Interviewer: The target is a bacterial four helix bundle protein: MNKNTNKKYDLEDRLIEFAVLIIKIAENLKNSRAGNHIAGQIVRSGTSPSLNYGEAQSAESLSDFIHKFKILLKELRETRVALKIIKRVPLINDIELVDKGITECNELISIFVKSIDTANKNTKKDKNN

The starting binder is a nanobody, numbered sequentially along its chain: EVQLVESGGGLVQAGGSLRLFCAASGFTVSDASMSWLRQAPGKRREWVALINAFGFRDYADSVKDRFTISRDNAKNTVSLQMNSLKPEDTAIYFCARGRDEIGFESLDDVEYWGQGTQVTVSS

Here is the predicted structure of the unmutated complex.
Amino acid sequence: MNKNTNKKYDLEDRLIEFAVLIIKIAENLKNSRAGNHIAGQIVRSGTSPSLNYGEAQSAESLSDFIHKFKILLKELRETRVALKIIKRVPLINDIELVDKGITECNELISIFVKSIDTANKNTKKDKNN
Amino acid sequence: EVQLVESGGGLVQAGGSLRLFCAASGFTVSDASMSWLRQAPGKRREWVALINAFGFRDYADSVKDRFTISRDNAKNTVSLQMNSLKPEDTAIYFCARGRDEIGFESLDDVEYWGQGTQVTVSS
């Protein structure tokens, strides 16, 4: 039985596919001042997680690695808020596309929150020893 | 049951190369933080290299640019390629799994140890 239990070795590709999805959403936004403005914002914030993940692979230390993951998480949270705004105005006709983005963004946030929280707890244990 | 079994140790001349292997069972190496540590005669154990669940790799300053940690997910192994070996690299080398996915630079954060493999670098 082939179980795909290792989401983490595919995580870079998953973040790239998220960036692709965000670009598709941005290209489908209403051609208005608000739509054009938020499109620029989510292209930046939605592509940044994949770039920060790549940079984390070349981090100079474990502490630098964790810092880059925290930046990545911040960008995911910004993108989630922007997607919720896009849905609620609305700034797009294809609401299903935005919902797909929100769902994937939530899953990615959950992955990185869990990993960062666990590492912070272990760092405190090491310091007390 | 988690087990870590090291192999590939031996005697090598200074300037030479050696590759250590760590076969893991009871878990998937790509889901964990994995490290190599070493203990030279009469010295404290020290961390040597890390590969975490996200593919990040880190090295002690004393081995940087000479050692390369890697993993083979299909064989569920972690390896340490050691180039340009020095007599100071003589030690028992241990494969270890950390308690979290990101990793550790402290000996106290090792969850599972292998039994170790001896590396001896002659002048």

Designer: Every structure and outcome here is a computed prediction, and none has been confirmed by experiment.

Interviewer: The first variant makes N52P and F56Y in the binder's CDR2 loop. N52 grazes target F65, while F56 rests against target A59, S61, L62 and F65 and makes a backbone hydrogen bond to Q57. In what direction, if any, would the pair move binding?

Designer: Sharply downward, by prediction, with no reliable pose to inspect. Proline restricts the backbone and may distort the loop, but either replacement could be responsible. The starting design remains our template, the best so far.

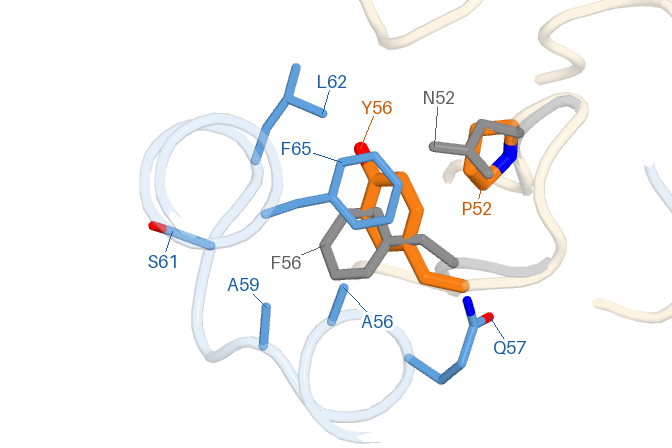
N52P and F56Y laid onto the template's pose near target Q57, L62 and F65, with old side chains gray, new ones orange and target residues blue. These views use one predicted model apiece and draw its polar contacts as dashes; the text goes by what most predictions agree on, which may be fewer bonds.

Interviewer: Binder F54 sits among target K8, L11, Y53, F65, F69 and S115, and D109 in CDR3 just reaches target N122. After F54T and D109I, does the nanobody bind more or less avidly?

Designer: Far less avidly, the prediction says, and its placement is uncertain. I suspect threonine cannot fill the ring's largely hydrophobic pocket, though D109I may contribute.

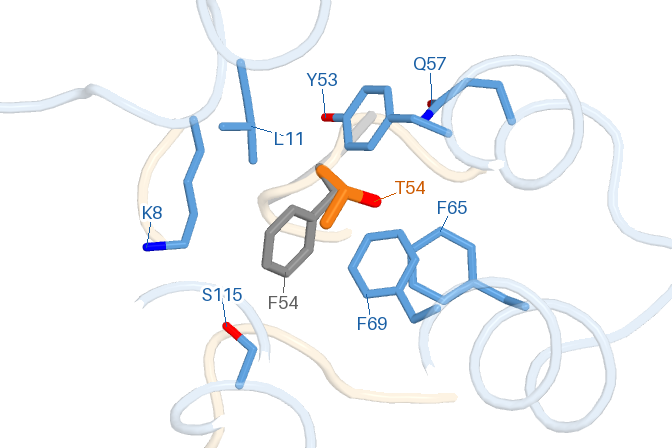
F54T laid onto the template's pose among target L11, Y53, F65 and F69.

Interviewer: E101 in CDR3 lies against target K8, forms a salt bridge with it and hydrogen bonds to target S115. Could E101D give a tighter hold?

Designer: Yes, a tighter predicted hold, and this becomes the template. Aspartate makes the same contacts, so they don't explain the gain. Being one carbon shorter, it may give up less freedom of movement on binding.

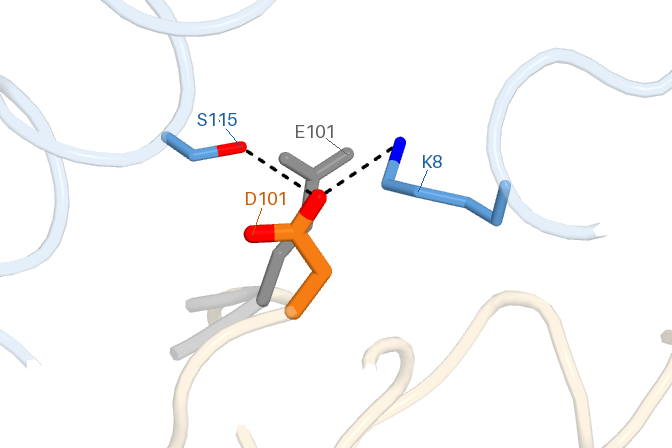
E101D beside target K8 and S115.

Interviewer: Now take F56Y with D58N. Binder F56 lies against target A59, S61, L62 and F65, and binder D58 skims target S61 and L62. Which way would binding move?

Designer: Upward, as modelled, so both are carried forward. Y56 contacts target Q57, A59, L62 and F65, makes a backbone hydrogen bond to Q57 and bonds to the backbone of A59 and S61. N58 only brushes target E60 and S61, and binder F54 gains a backbone hydrogen bond to target Y53. Tyrosine plausibly suits this target loop because it keeps the ring and offers exposed backbone a hydroxyl, although D58N could share the credit. It also makes proline the likelier culprit in the first variant.

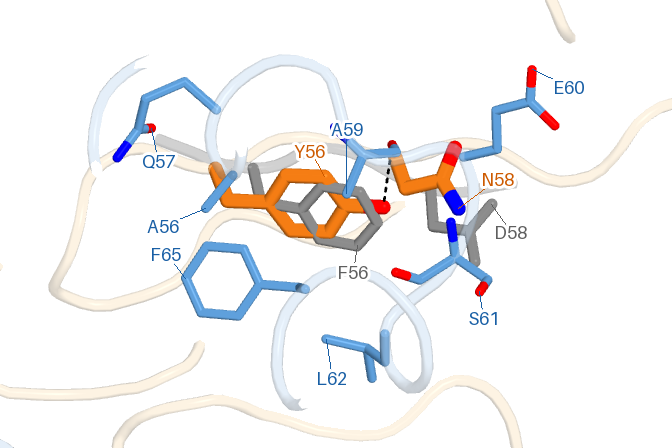
F56Y and D58N beside target Q57, A59, E60, S61, L62 and F65.

Interviewer: In CDR3, D100 leans on target T118 and A119 and hydrogen bonds to N122, while L107 has no lasting contact. After D100G and L107V, is binding more or less avid?

Designer: More avid, by prediction, and both join the template. G100 hardly reaches target T118, and V107 makes no regular contact. Binder I102 now meets target F69. Binder Y56 trades its Q57 contacts for packing against target S61 and a hydrogen bond to the L62 backbone, and F54 loses its bond to target Y53. Glycine's flexibility may let the loop settle better, but its effect isn't separated from valine's.

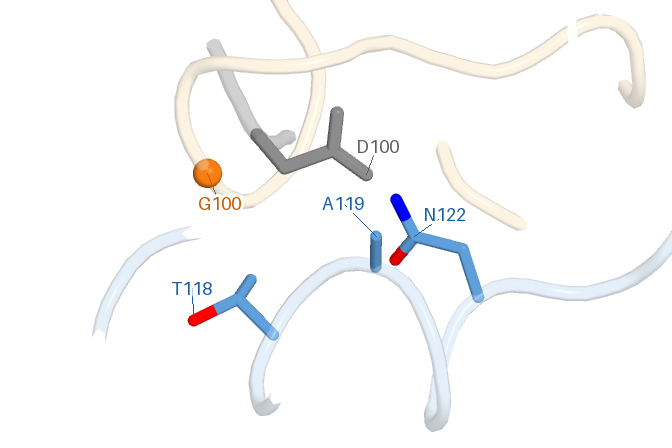
D100G near target T118, A119 and N122.

Interviewer: Binder D101 pairs with target K8 and S115, and I102 nestles against target F65, I66, F69, S115 and A119. Could D101E with I102F tighten the hold?

Designer: No, the computed hold is much looser, with no dependable pose. D101E undoes an earlier gain, and phenylalanine may be too bulky for the space isoleucine occupies between the helices.

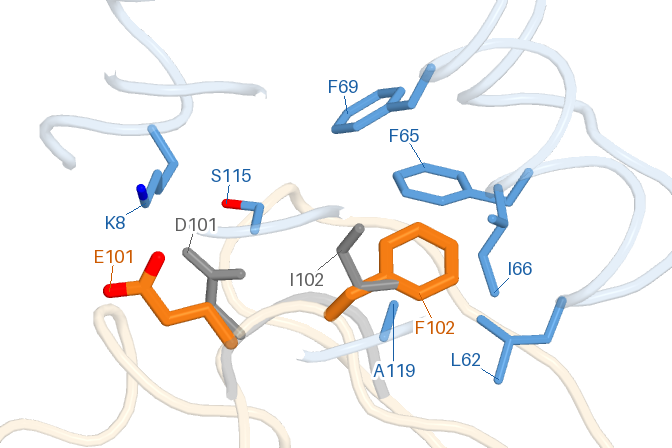
D101E and I102F laid onto the template's pose near target K8, F65, I66, F69 and S115.

Interviewer: F54S alone replaces the binder ring that touches target K8, L11, Y53, F65, F69 and S115. Where would that move binding?

Designer: Steeply downward in the prediction. Serine still touches target Y53 and F65, hydrogen bonds to Y53 and makes a backbone bond to Q57, but the other contacts go. Binder L50 also leaves target L62, Y56 loses its bond to target A59, and D101 loses its salt bridge. New hydrogen bonds apparently cannot make up for a buried ring.

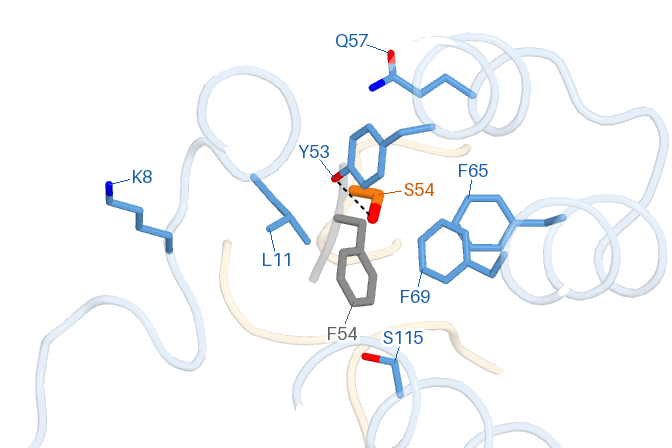
F54S among target L11, Y53, Q57, F65 and F69.

Interviewer: F54V puts a hydrophobic side chain into that same pocket. More avid or less?

Designer: Much less avid, as computed. Valine reaches target Y53, F65 and F69 and makes a backbone bond to Q57, but misses K8, L11 and S115. The binder shifts, losing the D101 salt bridge, L50's contact with target L62 and Y56's bond to target S61. I infer that the pocket needs size and shape as well as hydrophobicity.

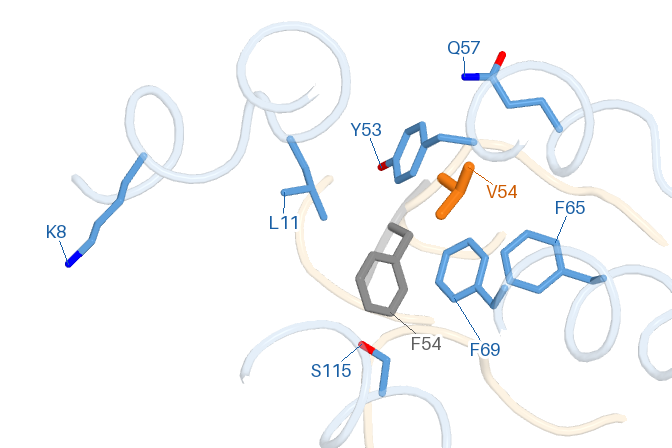
F54V among target K8, L11, Y53, F65 and F69.

Interviewer: Binder Y56 bonds to the backbone of target A59, S61 and L62, while G100 grazes target T118. Could Y56F with G100D give a tighter hold?

Designer: No, a looser one is predicted. F56 keeps the packing but, lacking the hydroxyl, loses those bonds. D100 regains target T118, A119 and N122, while binder I102 loses target F69 and binder D109 loses N122. This fits a benefit from tyrosine, glycine or both.

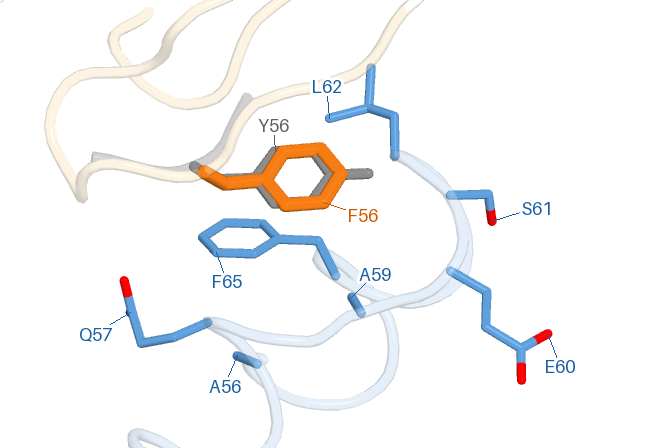
Y56F beside target A59, S61, L62 and F65.

Interviewer: S30 in CDR1 lightly brushes target N6 and K8. In what direction, if any, would S30T move binding?

Designer: Predicted binding stays about where it is, and the template keeps serine. Threonine finds no stable contact, so this modest change at the rim probably has little to disturb.

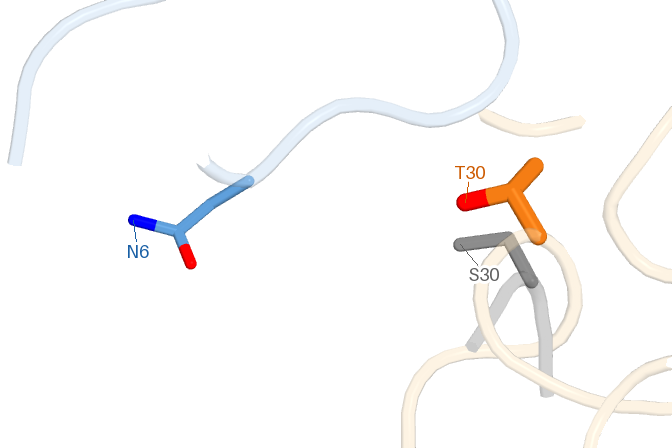
S30T near target N6.

Interviewer: Binder A53 touches target K8, and binder E105 rests on target L62. After A53W and E105W, is binding more or less avid?

Designer: Far less avid, by prediction. No trustworthy pose emerges, so I can only suggest that one or both tryptophans crowd the interface.

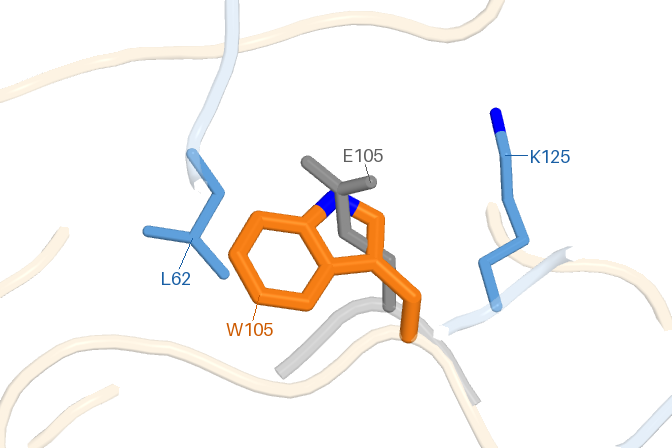
E105W laid onto the template's pose near target L62 and K125.

Interviewer: Binder F54 fills its pocket, and D101 engages target K8 and S115. Could F54S with D101Q strengthen the hold?

Designer: No, the modelled hold is much looser, and the new contacts are uncertain. F54S is already damaging alone. Glutamine removes the charge facing K8, but any added cost can't be judged here.

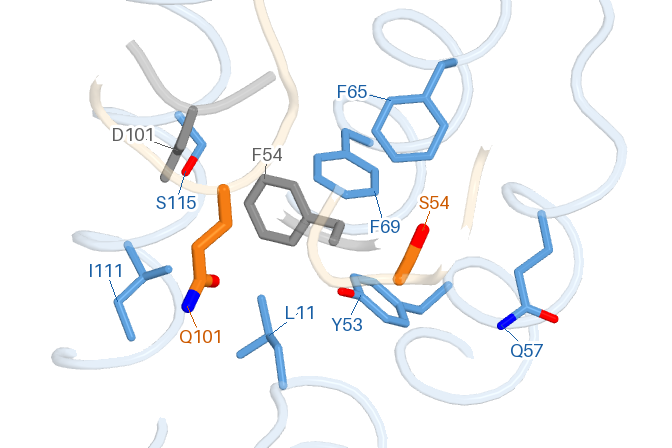
F54S and D101Q near target Y53, F65, F69 and S115.

Interviewer: How would S30R with D101P move binding? Binder S30 skims target N6 and K8, and D101 supplies the salt bridge to that lysine.

Designer: Far downward, as computed, leaving no convincing pose. Proline removes the acid and constrains CDR3, while arginine brings positive charge near target K8. Either could hurt.

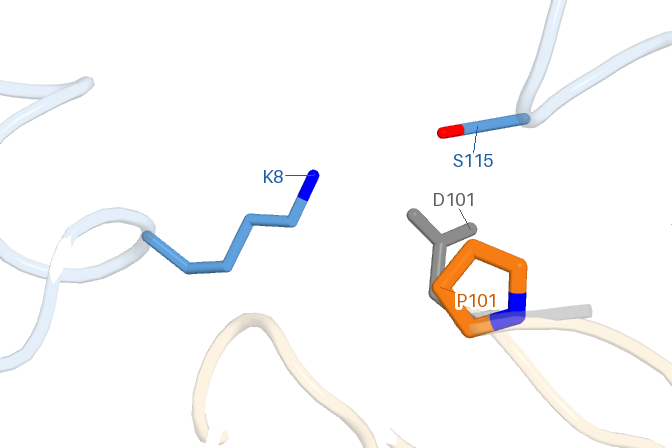
D101P laid onto the template's pose beside target K8 and S115.

Interviewer: F54D puts an acid where the binder's ring meets target L11, Y53, F65 and F69, and D101L puts leucine where its acid meets target K8. More or less avid?

Designer: Much less avid in the prediction, and the binder can't be placed reliably. Both look mismatched: burying a charge in a hydrophobic pocket is costly, and leucine cannot form a salt bridge.

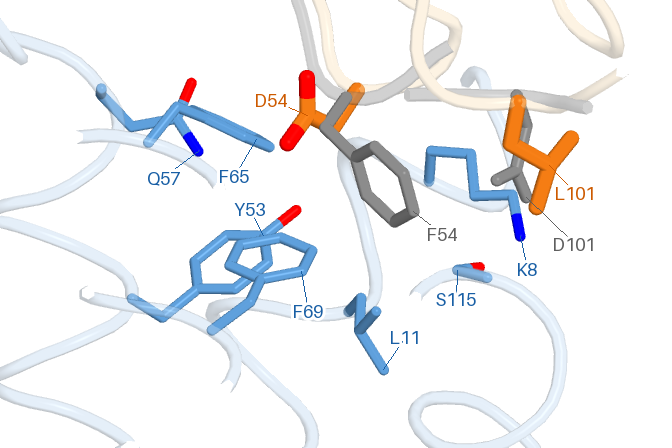
F54D and D101L laid onto the template's pose near target K8, Y53, F65 and S115.

Interviewer: S106 in CDR3 has no persistent contact with the target. Could S106H give a tighter hold?

Designer: No, the expected hold stays similar, so the template is unchanged. Histidine finds no lasting partner either, which probably explains the tolerance.

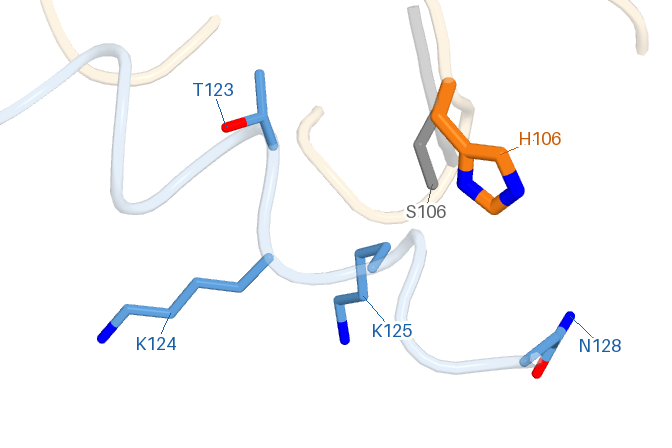
S106H with target T123, K124, K125 and N128.

Interviewer: Binder R99 hydrogen bonds to target N122 through both backbone and side chain, and binder D109 lies against that same residue. Which way would R99L with D109Y move binding?

Designer: Strongly downward, by prediction, without a credible pose. Leucine's side chain cannot hydrogen bond, and tyrosine may crowd the spot, but I can't divide the loss between them.

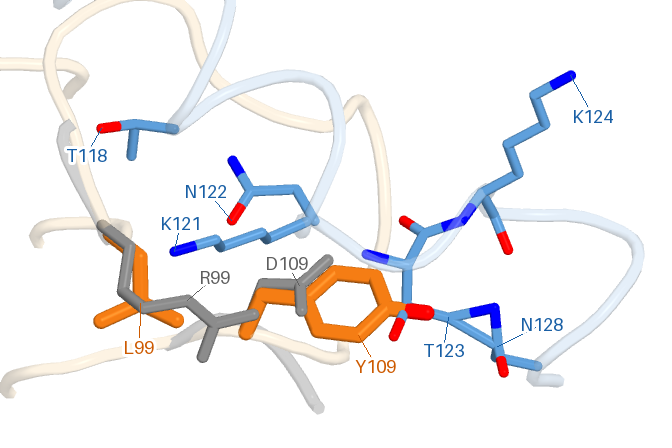
R99L and D109Y laid onto the template's pose near target T118, K121 and N122.

Interviewer: Binder A53 contacts target K8, and R99 has those bonds to target N122. After A53Y and R99Q, is binding more or less avid?

Designer: Less avid, as modelled. The binder's new tyrosine lies against target Y9 and hydrogen bonds to its backbone, but binder F54 loses target K8, and Q99 keeps only the backbone bond to N122. The new contacts seem not to repay the losses, though neither replacement is tested alone.

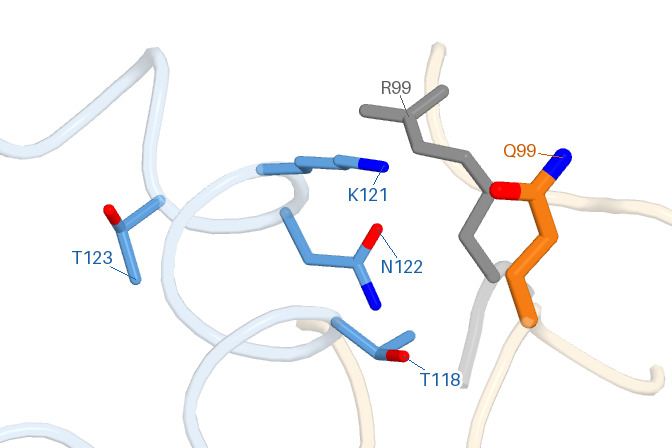
R99Q near target T118, K121, N122 and T123.

Interviewer: Which design comes out best overall?

Designer: The template carrying F56Y, D58N, D100G, D101 in place of E101, and L107V. It has a confidently modelled interface and is predicted to bind far better than the start: EVQLVESGGGLVQAGGSLRLFCAASGFTVSDASMSWLRQAPGKRREWVALINAFGYRNYADSVKDRFTISRDNAKNTVSLQMNSLKPEDTAIYFCARGRGDIGFESVDDVEYWGQGTQVTVSS

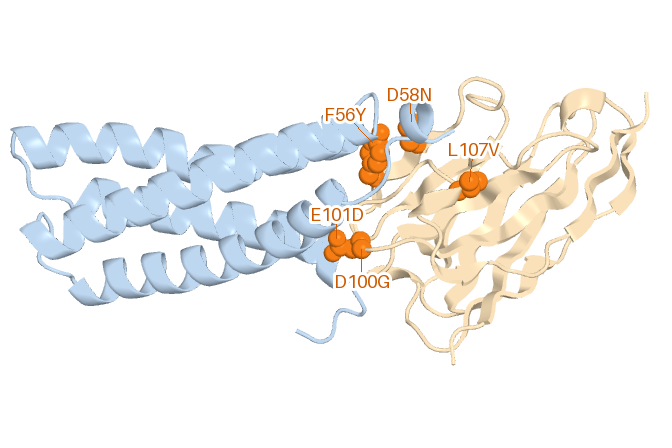
The whole final complex, with the target pale blue, the binder pale orange and side chains that differ from the start as orange spheres.

Interviewer: What does this target want from a binder?

Designer: The predictions favor a hydrophobic core built from CDR2 and CDR3, with a phenylalanine at 54 among target L11, Y53, F65 and F69, and an isoleucine at 102 against target F65, I66 and F69. Around it they favor aspartate at 101 for target K8 and S115, tyrosine at 56 for the target backbone at A59, S61 and L62, arginine at 99 for target N122, and glycine at 100. The evidence is cleanest at 54 and 101, since the others change only in pairs.

They argue against small or polar side chains at binder position 54. More tentatively, they also disfavor losing the acid at 101, proline at 52, and bulky aromatics at 53, 102, 105 or 109. The lone replacements at 30 and 106 make little predicted difference.